Q: The target is a DUF5615 domain-containing protein from Phnomibacter, possibly one domain of it: MTNSIAIVTDECVDYAITTTLRNAGFEVYAISEQNPAIKDKDVLAIAFAQQALLITEDKDFGELVIRLQLPNNGILLVKMMEAHSQIKAALVLQILQQYNTTLLKAFSVLDANKFRTRSTT

The starting binder is a nanobody: QVQLVESGGGLVQAGGSLRLSCAASRRLSSIAAMAWFRQAPGKEREFVAKIEMLRGSTTYGDSVKGRFTISRDKGKNTVYLQMDSLKPEDTAVYYCAASDSIPLGNGASLFDYWGQGTQVTVSS

This is the structural model for those sequences.
Amino acid sequence: MTNSIAIVTDECVDYAITTTLRNAGFEVYAISEQNPAIKDKDVLAIAFAQQALLITEDKDFGELVIRLQLPNNGILLVKMMEAHSQIKAALVLQILQQYNTTLLKAFSVLDANKFRTRSTT
Amino acid sequence: QVQLVESGGGLVQAGGSLRLSCAASRRLSSIAAMAWFRQAPGKEREFVAKIEMLRGSTTYGDSVKGRFTISRDKGKNTVYLQMDSLKPEDTAVYYCAASDSIPLGNGASLFDYWGQGTQVTVSS
């Protein structure tokens, strides 16, 4: 009902995602606006400190966080690099609306055809 | 390889009901969605229903809405298809399907695992 989650979008994230989520009422901290060119470790630290879901399109970064069990509040990996920006953003919005706080406890992957989520707790 | 086992098929008169079951032949910790498809002789495989295993969210094909109900055993890789008000047009082999990911559509190519099928025959 009122469980709007905090979101950090990684620098690599298509800006259409950031704008679409903000227009739908999500609080989004965009690395591309605030902290360009910082290291992945520092991006993760920002998201963790804000108790935010980290959205990234960098598959290597997302998988590394899970493999090394780095502290996080949830990761959504978007694997749709060649998709039209508006389609990508709409799918991300749909997933956030459908799963909301469930994403904060999970490593989730979204591509054009499928979504998967795995609890990290 | 994962095996899905369907049961509950058979012969039933029009207007009758059947309940199909599908379970994984061995435990799968990662099944995210399960579905039913059907295929009548000479026709392409048709989407019937799907269910997300975590949230229980369901989707139905237009031809079965209001007559069929998909459900699952929470915490198990088992789904059911309750088929009510059966018509001769429902005659088909019914296939259970499963995916490690939640399909964002209803196409058969989005599902990773398939059962061998169970025959449902609806007599007029």

How does it sit?

A: All structures and binding outcomes here come from computation, not measurement. Numbering runs sequentially along each chain.

The nanobody's CDR3 lies along a target strand and the loop before it. Binder Ile102 and Leu104 form backbone hydrogen bonds with target Phe115 and Asn113, respectively, and binder Leu110 rests on Asn113. Target Lys114 makes a hydrogen bond with binder Ser99 and a salt bridge with binder Asp112. CDR2 meets a target helix, where binder Glu52 hydrogen-bonds to Tyr99 and binder Arg55 lies against Gln98 and Tyr99.

Q: What does Ser99Tyr + Leu104Glu do to the binder? The serine bonds to target Lys114, and the leucine lies against Asn113 and Lys114.

A: This variant scores below the start and has no reliable pose. Tyrosine may crowd the lysine, or glutamate may suit the leucine's site poorly; the pair cannot separate these effects.

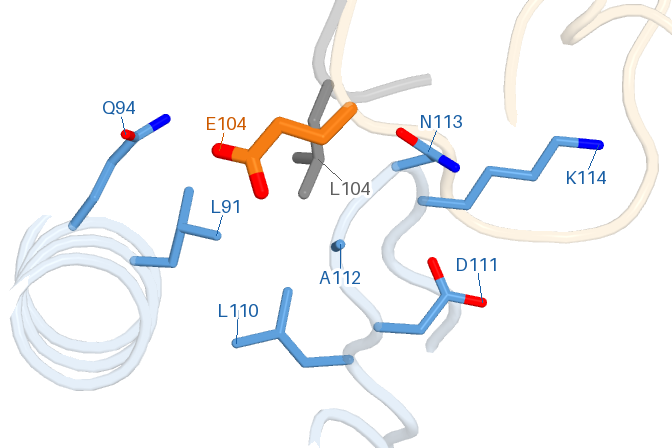
Leu104Glu is overlaid on the earlier pose near target Leu91, Asn113 and Lys114, with the old side chain gray, the new one orange and target residues blue. The close-ups each come from a single predicted structure, whose polar contacts are dashed; only those that persist from model to model count as bonds in the text.

Q: And Pro103Leu + Leu104Tyr? Like its leucine neighbor, the proline sits by target Asn113 and Lys114, though it only grazes them.

A: Predicted binding is weaker, and the placement becomes uncertain. Proline restricts the backbone, so losing it might loosen the stretch that pairs with the target. Tyrosine's bulk could also matter.

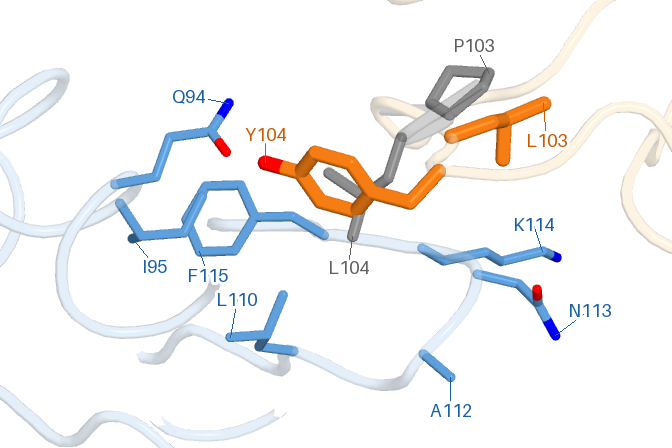
Pro103Leu + Leu104Tyr is shown with target Ile95, Asn113, Lys114 and Phe115.

Q: What about Arg55Asn + Leu104Glu, replacing the arginine on target Gln98 and Tyr99 and the leucine on Asn113 and Lys114?

A: It comes out behind in the prediction, without a dependable pose. Both variants containing Glu104 fall back, which casts suspicion on that charge, though each carries another substitution.

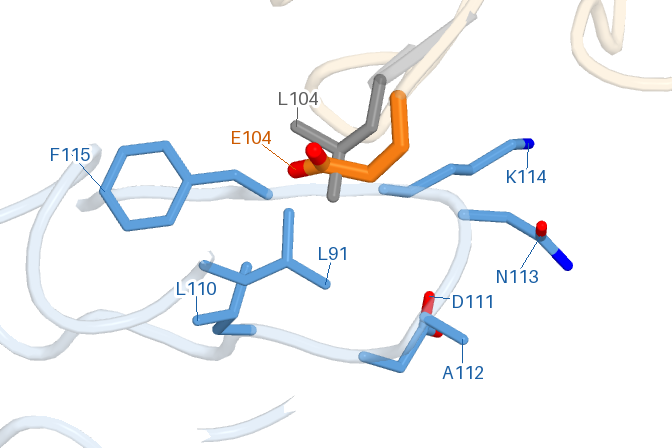
Leu104Glu is laid onto the earlier pose beside target Leu91, Leu110, Asn113 and Lys114.

Q: How does Leu54Phe + Arg55Phe fare? Binder Leu54 has no consistent contact, while Arg55 lies on the target helix.

A: The pair is predicted to be deleterious. No trustworthy pose shows where the rings go, but adjacent rigid aromatics may be hard to accommodate near target Tyr99.

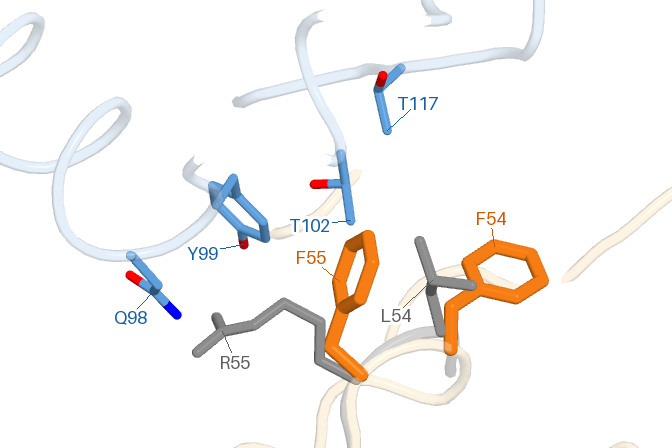
Leu54Phe + Arg55Phe appears with target Gln98, Tyr99, Thr102 and Thr117.

Q: Leu54Tyr + Leu104Phe replaces that same uninvolved leucine and the one on target Asn113 and Lys114. What happens?

A: It scores below the start, with the binder's position unresolved. Phenylalanine keeps position 104 hydrophobic, so shape may matter there too, unless Tyr54 is responsible.

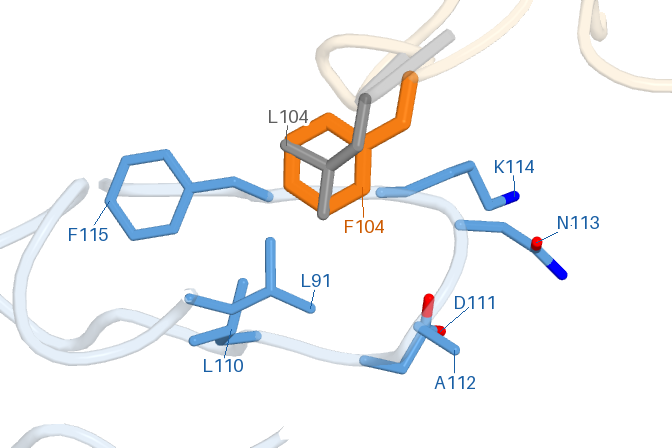
Leu104Phe is shown near target Leu91, Leu110, Asn113 and Lys114.

Q: What does Leu110Ser do alone? This binder leucine rests on target Asn113, and its backbone bonds to Lys114.

A: Predicted binding is weaker, and no clear pose emerges. Serine retains the backbone groups, so the loss probably comes from the side chain, which may cover Asn113 or support CDR3's shape.

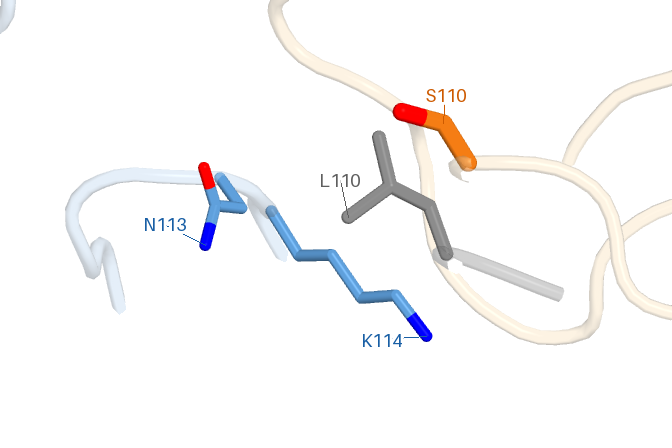
Leu110Ser is drawn beside target Asn113 and Lys114.

Q: And Arg55Gln + Asp100Met? The arginine contacts target Gln98 and Tyr99, and the aspartate brushes Arg116.

A: This variant comes out ahead in the prediction and becomes the current lead. Binder Gln55 stays on Tyr99 and hydrogen-bonds to the backbone of Gln98, while binder Leu54 settles against Tyr99 too. Met100 makes no lasting contact. A neutral amide may fit the helix better than arginine, but neither substitution is isolated.

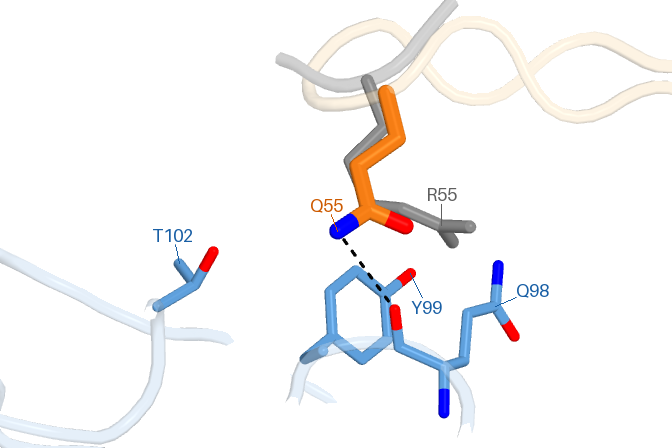
Arg55Gln is shown with target Gln98, Tyr99 and Thr102.

Q: On that lead, what follows from Ile102Trp + Leu110Thr? The isoleucine packs and pairs its backbone with target Phe115, and the leucine covers Asn113.

A: It scores far below the current lead and yields no credible pose. Tryptophan may be too large to preserve the backbone pairing, and threonine, like serine, takes away leucine's hydrophobic reach.

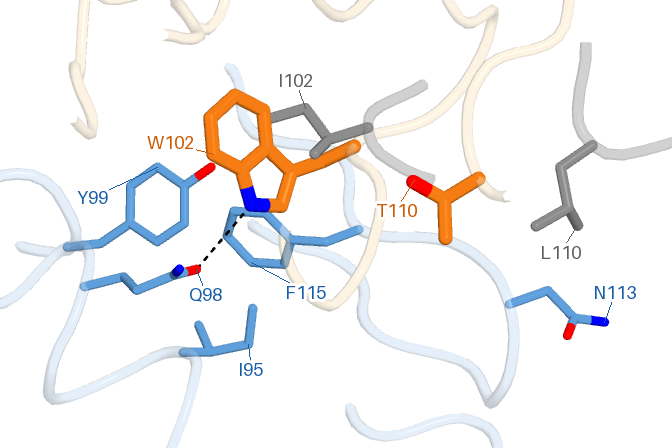
Ile102Trp + Leu110Thr appears among target Ile95, Tyr99, Asn113 and Phe115.

Q: What about Leu110Met, changing only that leucine on target Asn113?

A: The substitution is predicted to be deleterious. Methionine still lies against Asn113, so the contacts do not explain the drop. Leucine's branched, less flexible shape may hold the loop better.

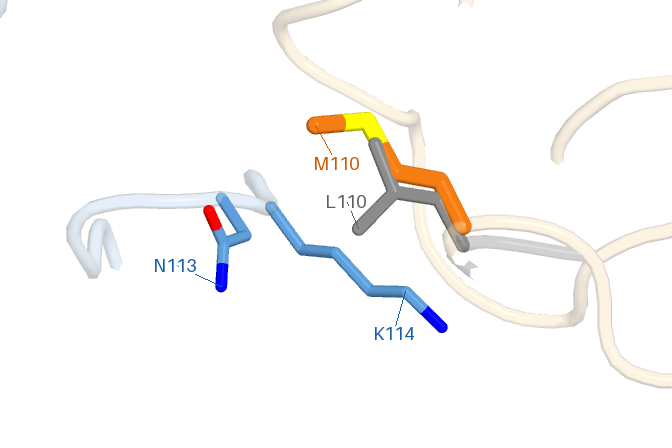
Leu110Met is shown next to target Asn113 and Lys114.

Q: How does Glu52Asp + Gln55Glu compare? In the lead, Glu52 only skims target Gln98 and Tyr99, while Gln55 bonds to the Gln98 backbone and lies on Tyr99.

A: It comes out behind in the prediction, with no settled placement. Glutamate lacks glutamine's side-chain hydrogen-bond donor and adds negative charge near position 52, where aspartate also has less reach. Either change could contribute.

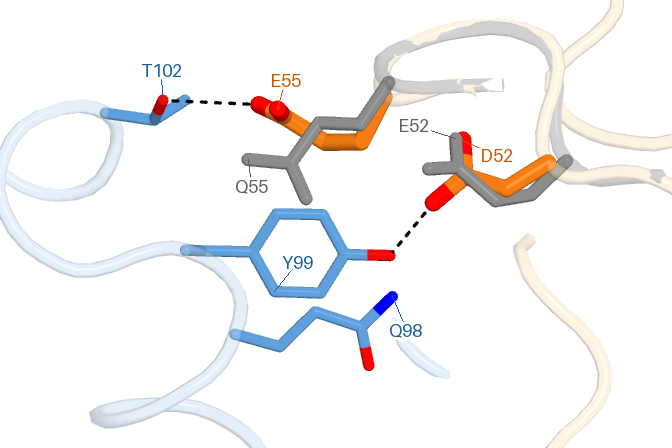
Glu52Asp + Gln55Glu is drawn with target Gln98, Tyr99 and Thr102.

Q: And Pro103Asp + Gly105Ser, at two binder positions that just brush target Asn113?

A: Predicted binding is much weaker, and the pose is unreliable. Proline and glycine have unusual backbone preferences, so they may shape the turn that presents Leu104 despite hardly touching the target.

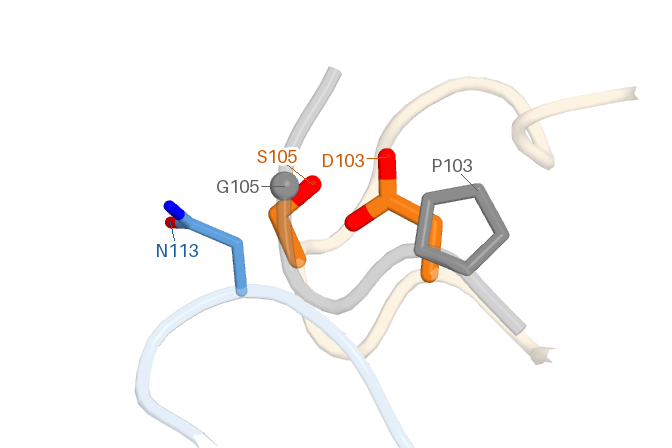
Pro103Asp + Gly105Ser is shown beside target Asn113.

Q: What does Met100Glu + Ser101Gly do? The methionine has no regular partner, and the serine lies against target Lys114.

A: It scores above the current lead and takes its place. Glu100 lightly touches target Lys114 and Arg116, and Gly101 grazes these and Phe115. Meanwhile, binder Leu54 leaves Tyr99 and Gln55 loses its hydrogen bond, so the contacts alone do not explain the gain. Negative charge may suit this basic patch, or glycine may ease the backbone's fit.

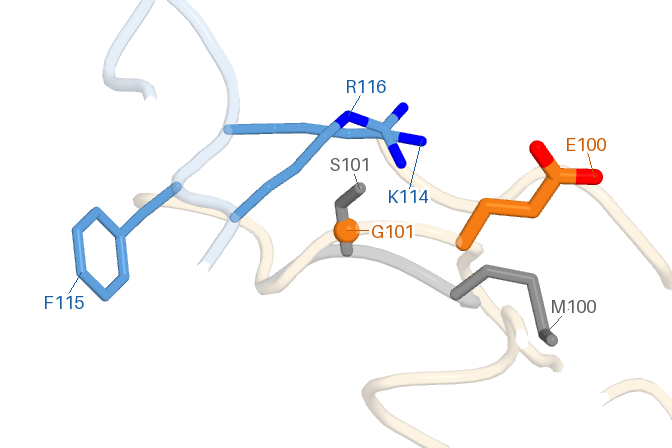
Met100Glu + Ser101Gly appears with target Lys114, Phe115 and Arg116.

Q: What about Gln55Phe + Leu104Asp? The glutamine rests on target Tyr99. The leucine now packs against target Leu91, Leu110, Asn113 and Lys114, keeping its backbone bond to Asn113.

A: The variant comes out far behind in the prediction and has no convincing pose. Aspartate would put a charge against the target's leucines, a plausible penalty. However, Phe55 also appears in an earlier setback and may share the blame.

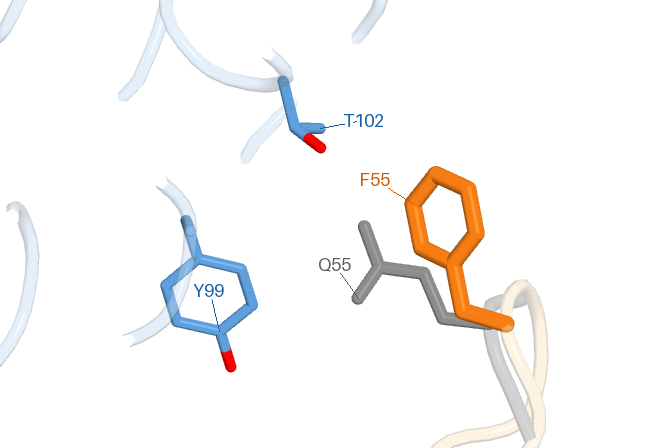
Gln55Phe is overlaid on the earlier pose near target Tyr99 and Thr102.

Q: How does Ile31Asp fare? This CDR1 isoleucine has no stable contact with the target.

A: It is predicted to be beneficial, giving a new current lead. Asp31 forms a salt bridge with target Arg116 and a hydrogen bond to the backbone of Thr117. Binder Leu54 also returns to Tyr99, and Glu100 gains a backbone hydrogen bond to Lys114. The carboxylate probably helps by anchoring CDR1 farther along the target strand.

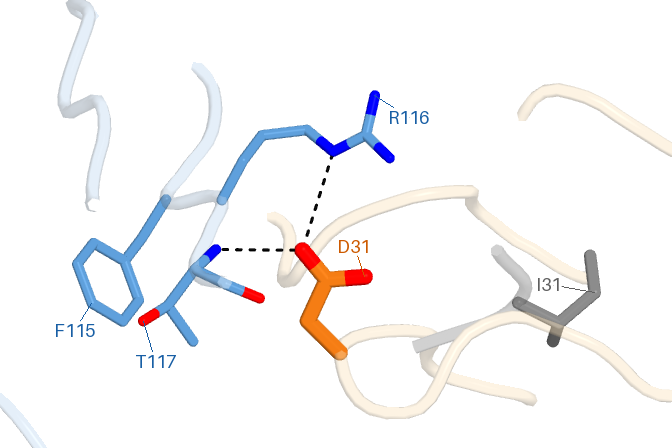
Ile31Asp is shown with target Phe115, Arg116 and Thr117, the old binder laid onto the new pose.

Q: And Ile102Val? The isoleucine lies against target Tyr99 and Phe115, and bonds to the Phe115 backbone.

A: This is predicted to be neutral, so the lead keeps isoleucine. Valine preserves the packing and backbone bond with Phe115 but no longer reaches Tyr99. Elsewhere, binder Gln55 regains its bond to the Gln98 backbone while Asp31 loses its salt bridge. The similar branched shape appears sufficient here.

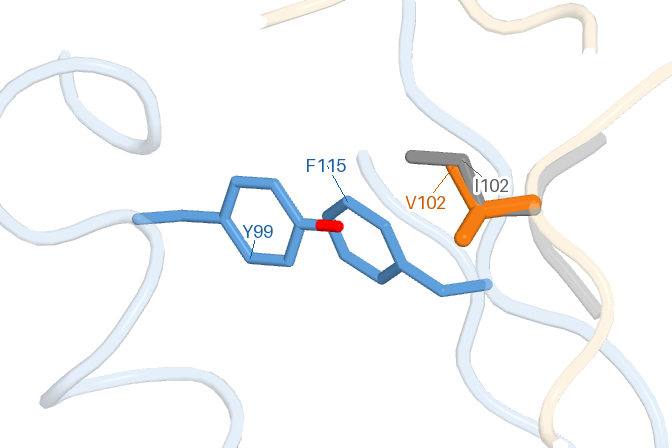
Ile102Val is drawn beside target Tyr99 and Phe115.

Q: Which design is best overall?

A: The one carrying Ile31Asp + Arg55Gln + Asp100Glu + Ser101Gly relative to the start. It scores far above the starting design and has a confidently predicted interface: QVQLVESGGGLVQAGGSLRLSCAASRRLSSDAAMAWFRQAPGKEREFVAKIEMLQGSTTYGDSVKGRFTISRDKGKNTVYLQMDSLKPEDTAVYYCAASEGIPLGNGASLFDYWGQGTQVTVSS

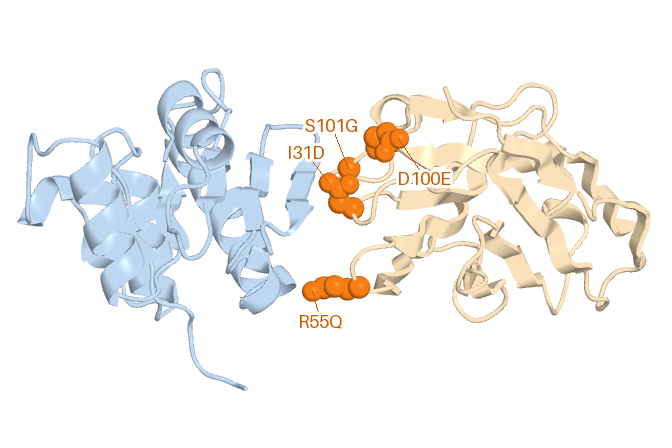
The whole final complex shows the target in pale blue and the binder in pale orange, with side chains that differ from the start as orange spheres.

Q: What does this target want from a binder?

A: The predictions favor a CDR3 that pairs its backbone with target Asn113 and Phe115, using isoleucine or valine at binder position 102 and leucine at 104. Binder position 110 prefers leucine over serine or methionine.

Around the target's basic strand, they favor acidic and polar partners: binder Asp31 for Arg116 and Thr117, Ser99 and Asp112 for Lys114, and Glu100 with Gly101 alongside. At target Tyr99, the best design offers a hydrogen bond from Glu52 and packing from Leu54 and Gln55.

They argue against acids at binder position 104, aromatics at 54, 55, 99, 102 or 104, and replacing Pro103 or Gly105. Those cautions come from paired substitutions, so each is less certain than the preferences for Asp31 and Leu110.